The target is a phage tail protein from Dothideomycetes, possibly just one domain of it: MSQKKKPSGASEIPILFTIGGSRHELFIISTASSYSDITSEIATLAASSPNCTESLSKYKKAGEEKVTEIKVKWAATARDAKIWPTSTILTEDNTEAVLMMIEKSGGLGRDVFEVRLEGQKGE

The starting binder is a nanobody, numbered sequentially rather than by an antibody scheme: EVQLVESGGGVVQPGGSLRLSCVASRISLKGNAVAWYRQTPGNQRDWLATITSYGRTTYADSVKGRFTVSRDNAKNTVYLQMNSLRPEDTALYYCRDYSTDYWGQGTLVTVSS

In silico complex, binder last:
């Protein structure tokens, strides 16, 4: 470790999130990201990404859709299903441990964030 | 009671600059993502910029290259530096703390000759 710019052990990991089965986006987070960082970036992408929005006359609600839940869907191929749950709810308290576990499992976007938004429209 | 207070708004000519401040009380902004929005009458709030707890910034295309968000955790303050202002930047500007979902009261920016 020769750098002091980031916390020790911080790295960047790619994450796929989904909303309602069809809306989705990939983004890069740091293992030092807070829950607030993650929810804010997801809310922004949900309002702006072509993979999360439908063009047409309907209004986009940039930044108005609140993330109410993030469920981490654990990839089954790398984990003992008798021990690991299929999913974990991301919270302020467990964010660091969850991100470290994702990074240590290869960090290749195999674990997915399943997201709920307040007042979300149909898929 | 948690409060976010925006300041630094005013009247400026096109091409001018302003720096807005968002100061929090009764909560710490340290560790939180904070965003700036603006609103014109009769329209919804438009997202402009976000700064993460560790200082990464993102911007809407409409302001990228002209606006810069920054934070000073010691002063519990987030800033929006606005350069190359245009008449369409005229709006009420709000900050938002994502962890508590609080909004400020807004500060008015008017860009006119």
């Amino acid at each position: 470790m020769s750098q002091k710019k980031k916390p020790s052990g911080a790295s960047e990991i790619p994450i796929l999130f989904t909303i309602g089965g069809s809306r989705h986006e990939l983004f890069i987070i740091s293992t030092a990201s807070s829950y607030s960082d993650i929810t804010s970036e997801i809310a922004t992408l949900a309002a702006s990404s072509p993979n999360c929005t439908e063009s047409l006359s309907k209004y986009k609600k940039a930044g108005e859709e609140k993330v109410t839940e993030i469920k981490v869907k654990w990839a089954a191929t790398a984990r003992d299903a008798k021990i690991w749950p299929t999913s974990t709810i991301l919270t302020e308290d467990n964010t660091e441990a969850v991100l470290m576990m994702i990074e240590k499992s290869g960090g290749l976007g195999r674990d997915v964030f399943e997201v709920r938004l307040e007042g979300q429209k149909g898929e | 009671e948690v409060q976010l207070v925006e300041s630094g708004g005013g009247v400026v000519q096109p091409g001018g600059s302003l720096r807005l401040s968002c100061v929090a009380s009764r909560i710490s902004l340290k560790g939180n993502a904070v965003a700036w929005y603006r609103q014109t009458p009769g329209n919804q709030r438009d997202w402009l910029a976000t700064i993460t707890s560790y200082g990464r910034t993102t911007y809407a295309d409409s302001v990228k290259g002209r606006f810069t968000v920054s934070r000073d955790n010691a002063k519990n303050t987030v800033y929006l530096q606005m350069n190359s202002l245009r008449p369409e930047d005229t709006a009420l500007y709000y900050c938002r703390d994502y962890s508590t979902d609080y909004w400020g009261q807004g500060t008015l920016v008017t860009v006119s000759s």

The site spans a target helix bearing Ser36, Asp37, Thr39, Ser40 and Ala43, the strand and loop from Ser30 to Ser34, and another loop from Ala62 to Val67. All structures and binding effects here come from computation, not measurement. The starting nanobody, our first working design, has no reliably predicted placement on the target.

## Y98H and S99L

The modeling suggests that Y98H with S99L, both in CDR3, loosens binding relative to the start. Neither sequence docks convincingly, so no contacts explain the difference. Both swaps are dropped.

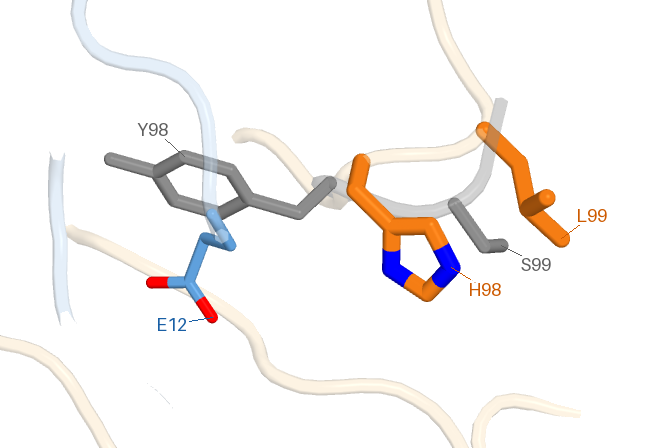
Y98H and S99L near target Glu12, with the old binder laid onto the new pose; old side chains are gray, new ones orange and target residues blue. Throughout, dashed lines are the polar contacts of just the one model drawn; a bond that most other predictions lack is treated as absent in the text.

## G31N and R56K

When G31N in CDR1 and R56K in CDR2 are introduced, the predicted complex is tighter. A defined pose emerges, with the backbone of Asn31 hydrogen-bonding to target Ser34. Lys56 donates a hydrogen bond to the backbone of target Ile28 and pairs its positive charge with target Glu41. Either swap could be responsible, and both enter the working design.

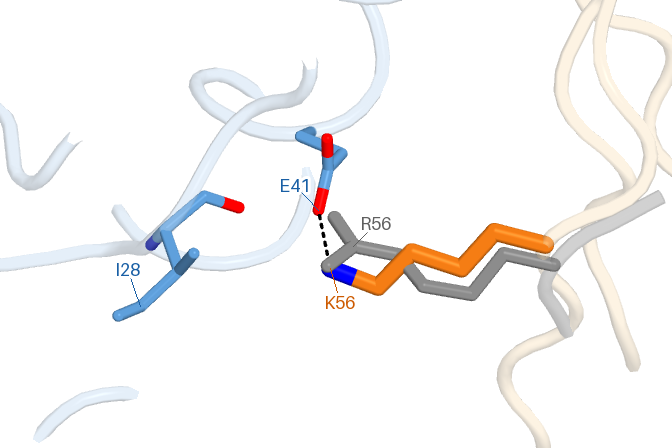
R56K with target Ile28 and Glu41.

## N32Y

Set against the working design, the N32Y variant is predicted to bind far worse. Asn32 in CDR1 only grazes target Ser34, Ser36 and Asp37, yet with tyrosine the pose becomes unreliable. The long phenol side chain may not fit at the start of the helix. Asn32 stays.

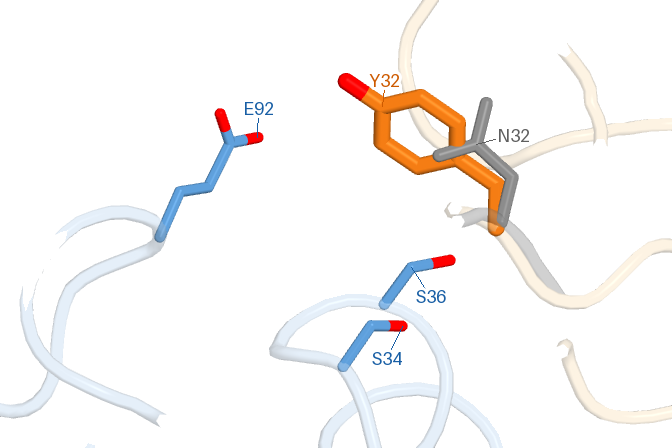
N32Y overlaid on the earlier pose, with target Ser34, Ser36 and Glu92.

## Y98H and D101W

The modeled complex suggests that Y98H with D101W, both in CDR3, tightens binding. Tyr98 rested on target Ser40, whereas His98 packs against and hydrogen-bonds to target Ser36, while its backbone bonds to target Lys66. Asp101 formed a salt bridge with that lysine; Trp101 lies against it instead, as suits a broad ring beside a long hydrocarbon chain. The pose shifts, bringing binder Tyr54 onto target Ala32. Both swaps are kept.

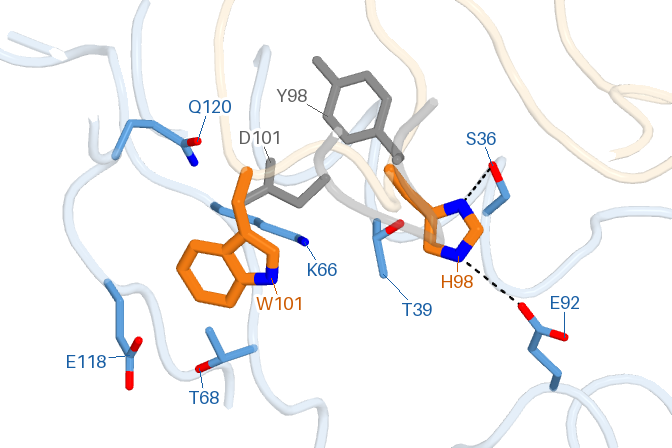
Y98H and D101W with target Ser36, Thr39 and Lys66.

## W101N

With W101N, the computed complex is much weaker. Trp101 packed on target Lys66, and with asparagine no dependable pose remains. A small amide probably cannot replace the ring's surface, so Trp101 stays.

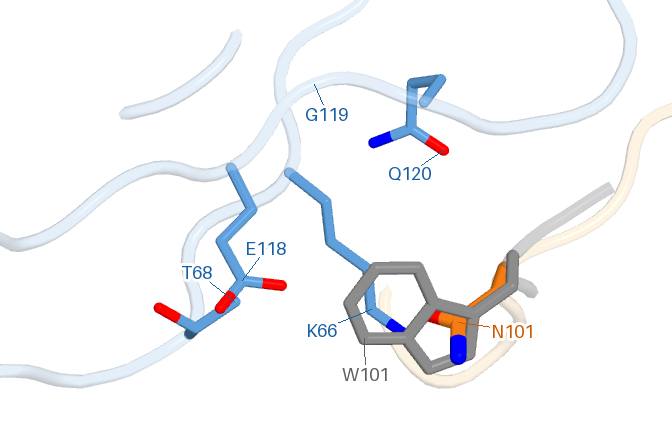
W101N overlaid on the earlier pose, with target Lys66, Thr68 and Gln120.

## W101D

The W101D variant's predicted binding is far inferior to the working design's. Restoring aspartate does not recover the salt bridge to target Lys66; the pose is lost instead. This variant carries Y98H without its partner, so the earlier gain appears to require the tryptophan, which is retained.

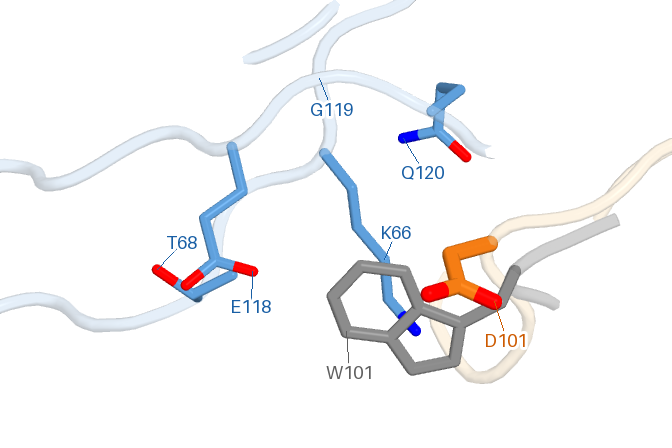
W101D overlaid on the earlier pose, with target Lys66, Thr68 and Gln120.

## A33S and Y54R

The modeling suggests that A33S in CDR1 with Y54R in CDR2 greatly loosens binding. Binder Ala33 touched target Asp37 and bonded through its backbone to target Ser36, while binder Tyr54 covered target Ser30, Ala32, Ser33 and Asp37. The variant has no settled placement. Losing that flat ring is a plausible cause, though the serine may contribute. Neither swap is kept.

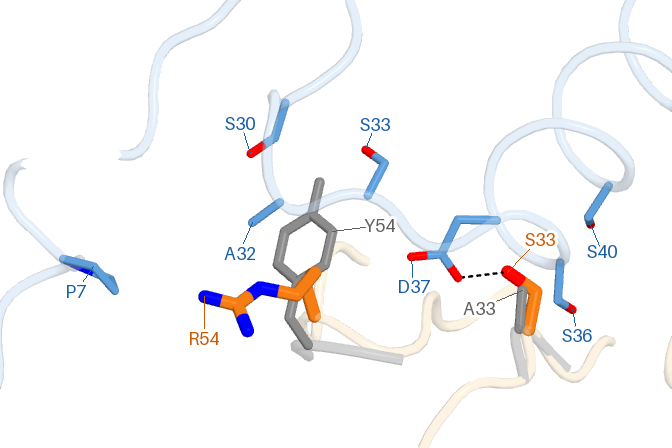
Y54R and A33S with target Ser30, Ala32, Ser33, Ser36 and Asp37.

## S53E and R96S

When S53E in CDR2 and R96S in CDR3 are introduced, predicted binding falls sharply and the pose becomes uncertain. Binder Ser53 hydrogen-bonded to target Asp37 through both backbone and hydroxyl, whereas Arg96 had no lasting contact. Glutamate would put like charges together, a likely but unproven cause. Both swaps are discarded.

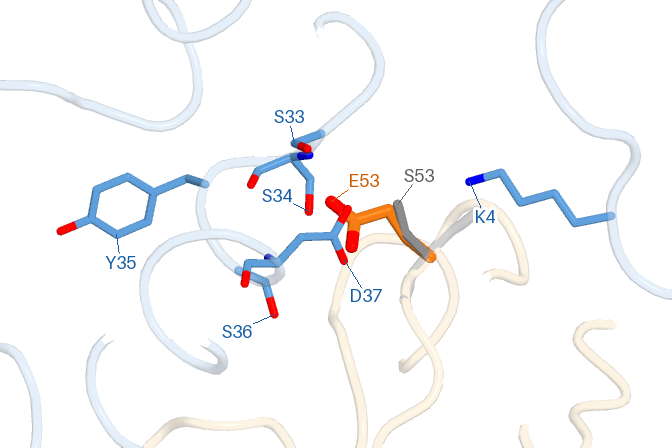
S53E overlaid on the earlier pose, with target Ser34, Ser36 and Asp37.

## R96N

The R96N variant is predicted to bind about as well as the working design. Neither arginine nor asparagine holds a steady target contact here. This tolerance points toward S53E in the previous variant, although serine at 96 was not tested alone. Arg96 remains.

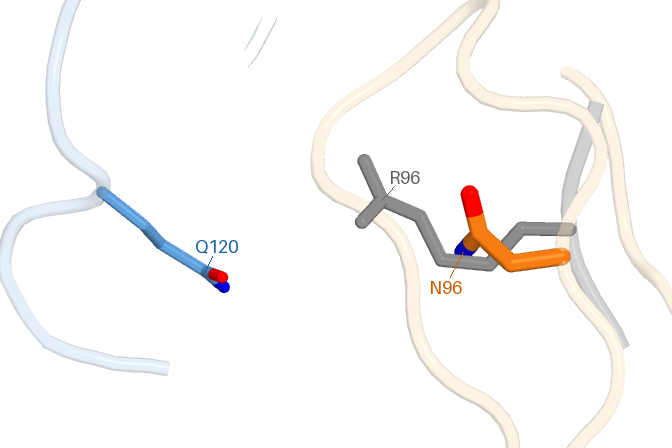
R96N with target Gln120.

## N32D and H98K

The modeling suggests that N32D with H98K loosens binding severely, leaving no credible pose. Asn32 and His98 both packed on target Ser36, and His98 also hydrogen-bonded to it and to target Lys66. Aspartate might be repelled by nearby target Asp37, or flexible lysine might fail to mimic the ring. The effects cannot be separated, and neither swap is adopted.

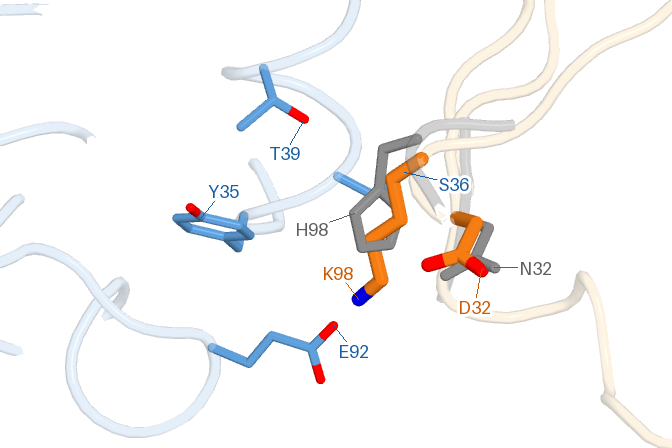
H98K and N32D overlaid on the earlier pose, with target Tyr35, Ser36 and Thr39.

## N32Y and S53T

With N32Y and S53T together, the predicted complex is far weaker. Asn32 lay against target Ser36 and binder Ser53 bonded to target Asp37, but the variant finds no firm placement. Tyrosine at 32 was already damaging alone, so this says little about threonine, which retains a hydroxyl. Both are dropped.

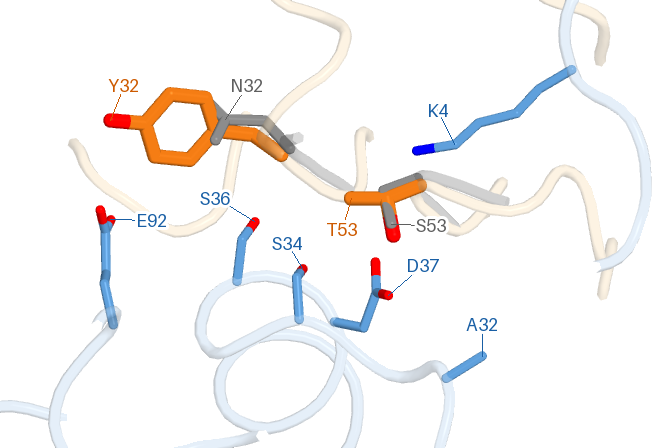
S53T and N32Y overlaid on the earlier pose, with target Ser34, Ser36 and Asp37.

## Y102D

Against the working design, the Y102D variant's computed binding is far poorer, with no trustworthy pose. Tyr102 in CDR3 only brushes target Lys121, so its contacts do not explain the loss. It may help shape the binder's own loop, and it stays.

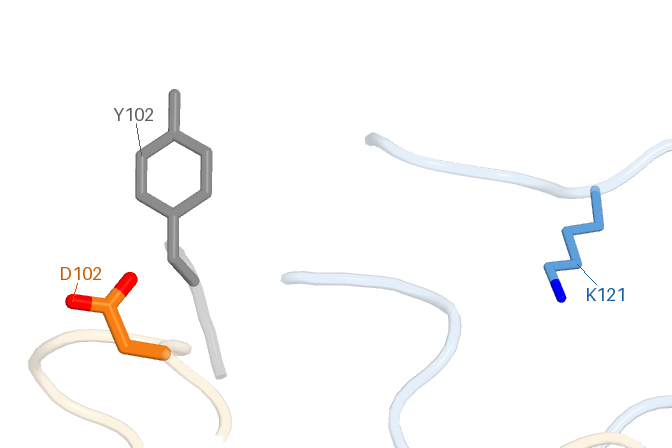
Y102D with target Lys121.

## N32H

The modeled complex suggests that N32H tightens binding. Histidine packs on target Ser36 just as asparagine did, so no new contact at this position accounts for the gain. Its compact polar ring may fill the space better without tyrosine's length. His32 joins the working design.

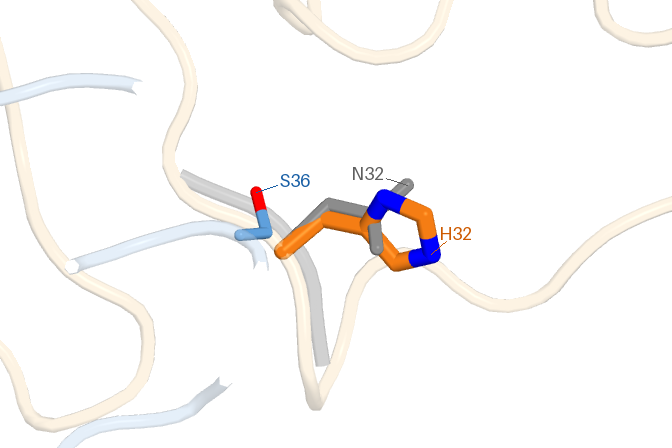
N32H with target Ser36.

## W101E

When W101E is introduced, the predicted complex is much weaker and loses its defined pose. Trp101 now packs on target Lys66, Thr68 and Lys121, with a backbone hydrogen bond to target Gln120. Glutamate could in principle pair with either lysine, but broad packing seems to matter more than charge. Trp101 is kept.

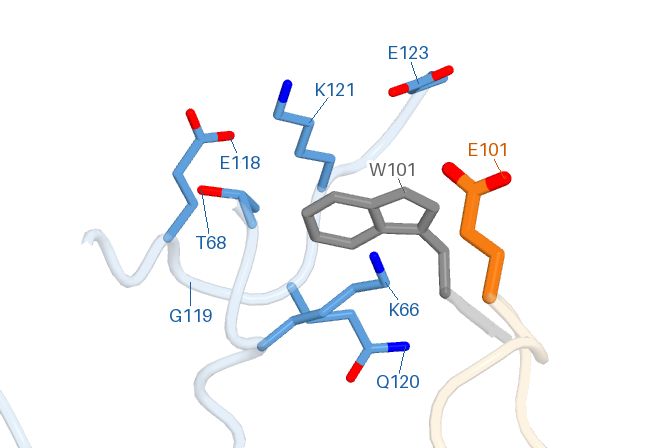
W101E overlaid on the earlier pose, with target Lys66, Thr68, Gln120 and Lys121.

## S53I and Y102H

The variant carrying S53I and Y102H is predicted to bind far worse than the working design, and its placement is unresolved. Isoleucine lacks the hydroxyl that binder Ser53 offered target Asp37. Tyr102 merely skimmed target Glu123, but it has proved sensitive before, so either swap could be at fault. Neither is retained.

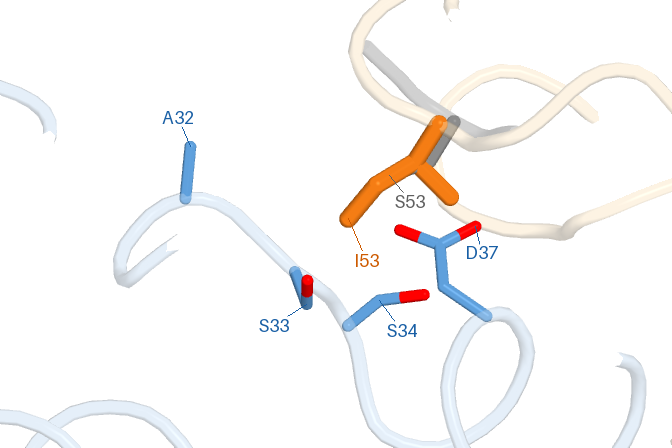
S53I overlaid on the earlier pose, with target Ser33, Ser34 and Asp37.

## S99G

The modeled complex suggests that S99G in CDR3 tightens binding. Ser99 hardly reached target Lys66, whereas Gly99 makes a backbone hydrogen bond to target Ser36. Glycine's flexibility may let the loop settle closer to the helix. The pose shifts: framework Tyr37 now packs on and hydrogen-bonds to target Glu64, and binder Arg96 forms a salt bridge with the same glutamate. Binder Ala33 loses its packing on target Asp37. The swap is kept.

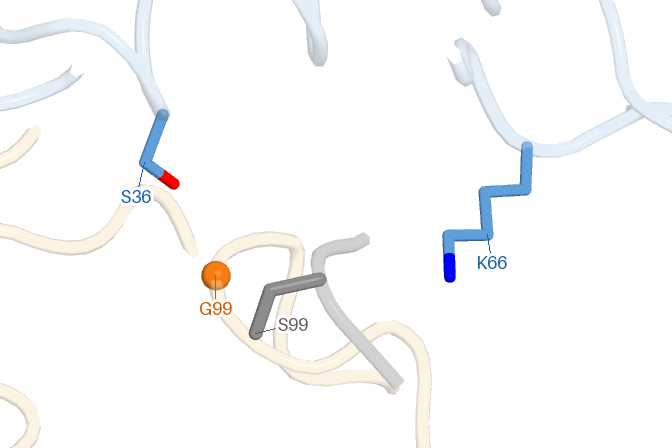
S99G with target Ser36 and Lys66.

## What the predictions favor

The best design overall carries G31N, N32H, R56K, Y98H, S99G and D101W. It has a confidently modeled interface and is predicted to bind far better than the start: EVQLVESGGGVVQPGGSLRLSCVASRISLKNHAVAWYRQTPGNQRDWLATITSYGKTTYADSVKGRFTVSRDNAKNTVYLQMNSLRPEDTALYYCRDHGTWYWGQGTLVTVSS

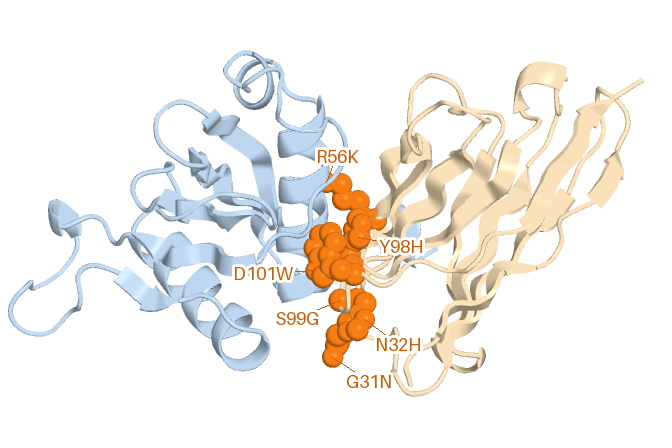
The final complex, with the target pale blue, the binder pale orange and side chains that differ from the start as orange spheres.

The predictions favor a close fit around the start of the target helix. Target Ser36 receives backbone hydrogen bonds from binder Ala33, His98 and Gly99, with His32 packed against it, and the backbone of Asn31 holds target Ser34. This region appears to suit a compact ring at binder position 32 and glycine at 99. Target Asp37 pairs with the small hydrogen-bond donor Ser53, flanked by binder Thr52 and by Tyr54, whose ring also covers the preceding target strand and loop.

Across the site, binder Tyr37, Arg96 and His98 offer hydrogen bonds and positive charge to target Glu64, and His98 also bonds to target Ser40. Binder position 101 calls for a large aromatic surface over target Thr39, Ala43 and Lys66. Lys56 is retained, but its early contacts are absent from the final interface.

The models argue against tyrosine at binder position 32, asparagine or an acid at 101, and aspartate at 102. Replacing Ser53 or Tyr54 also looks risky, though both were changed only alongside other swaps.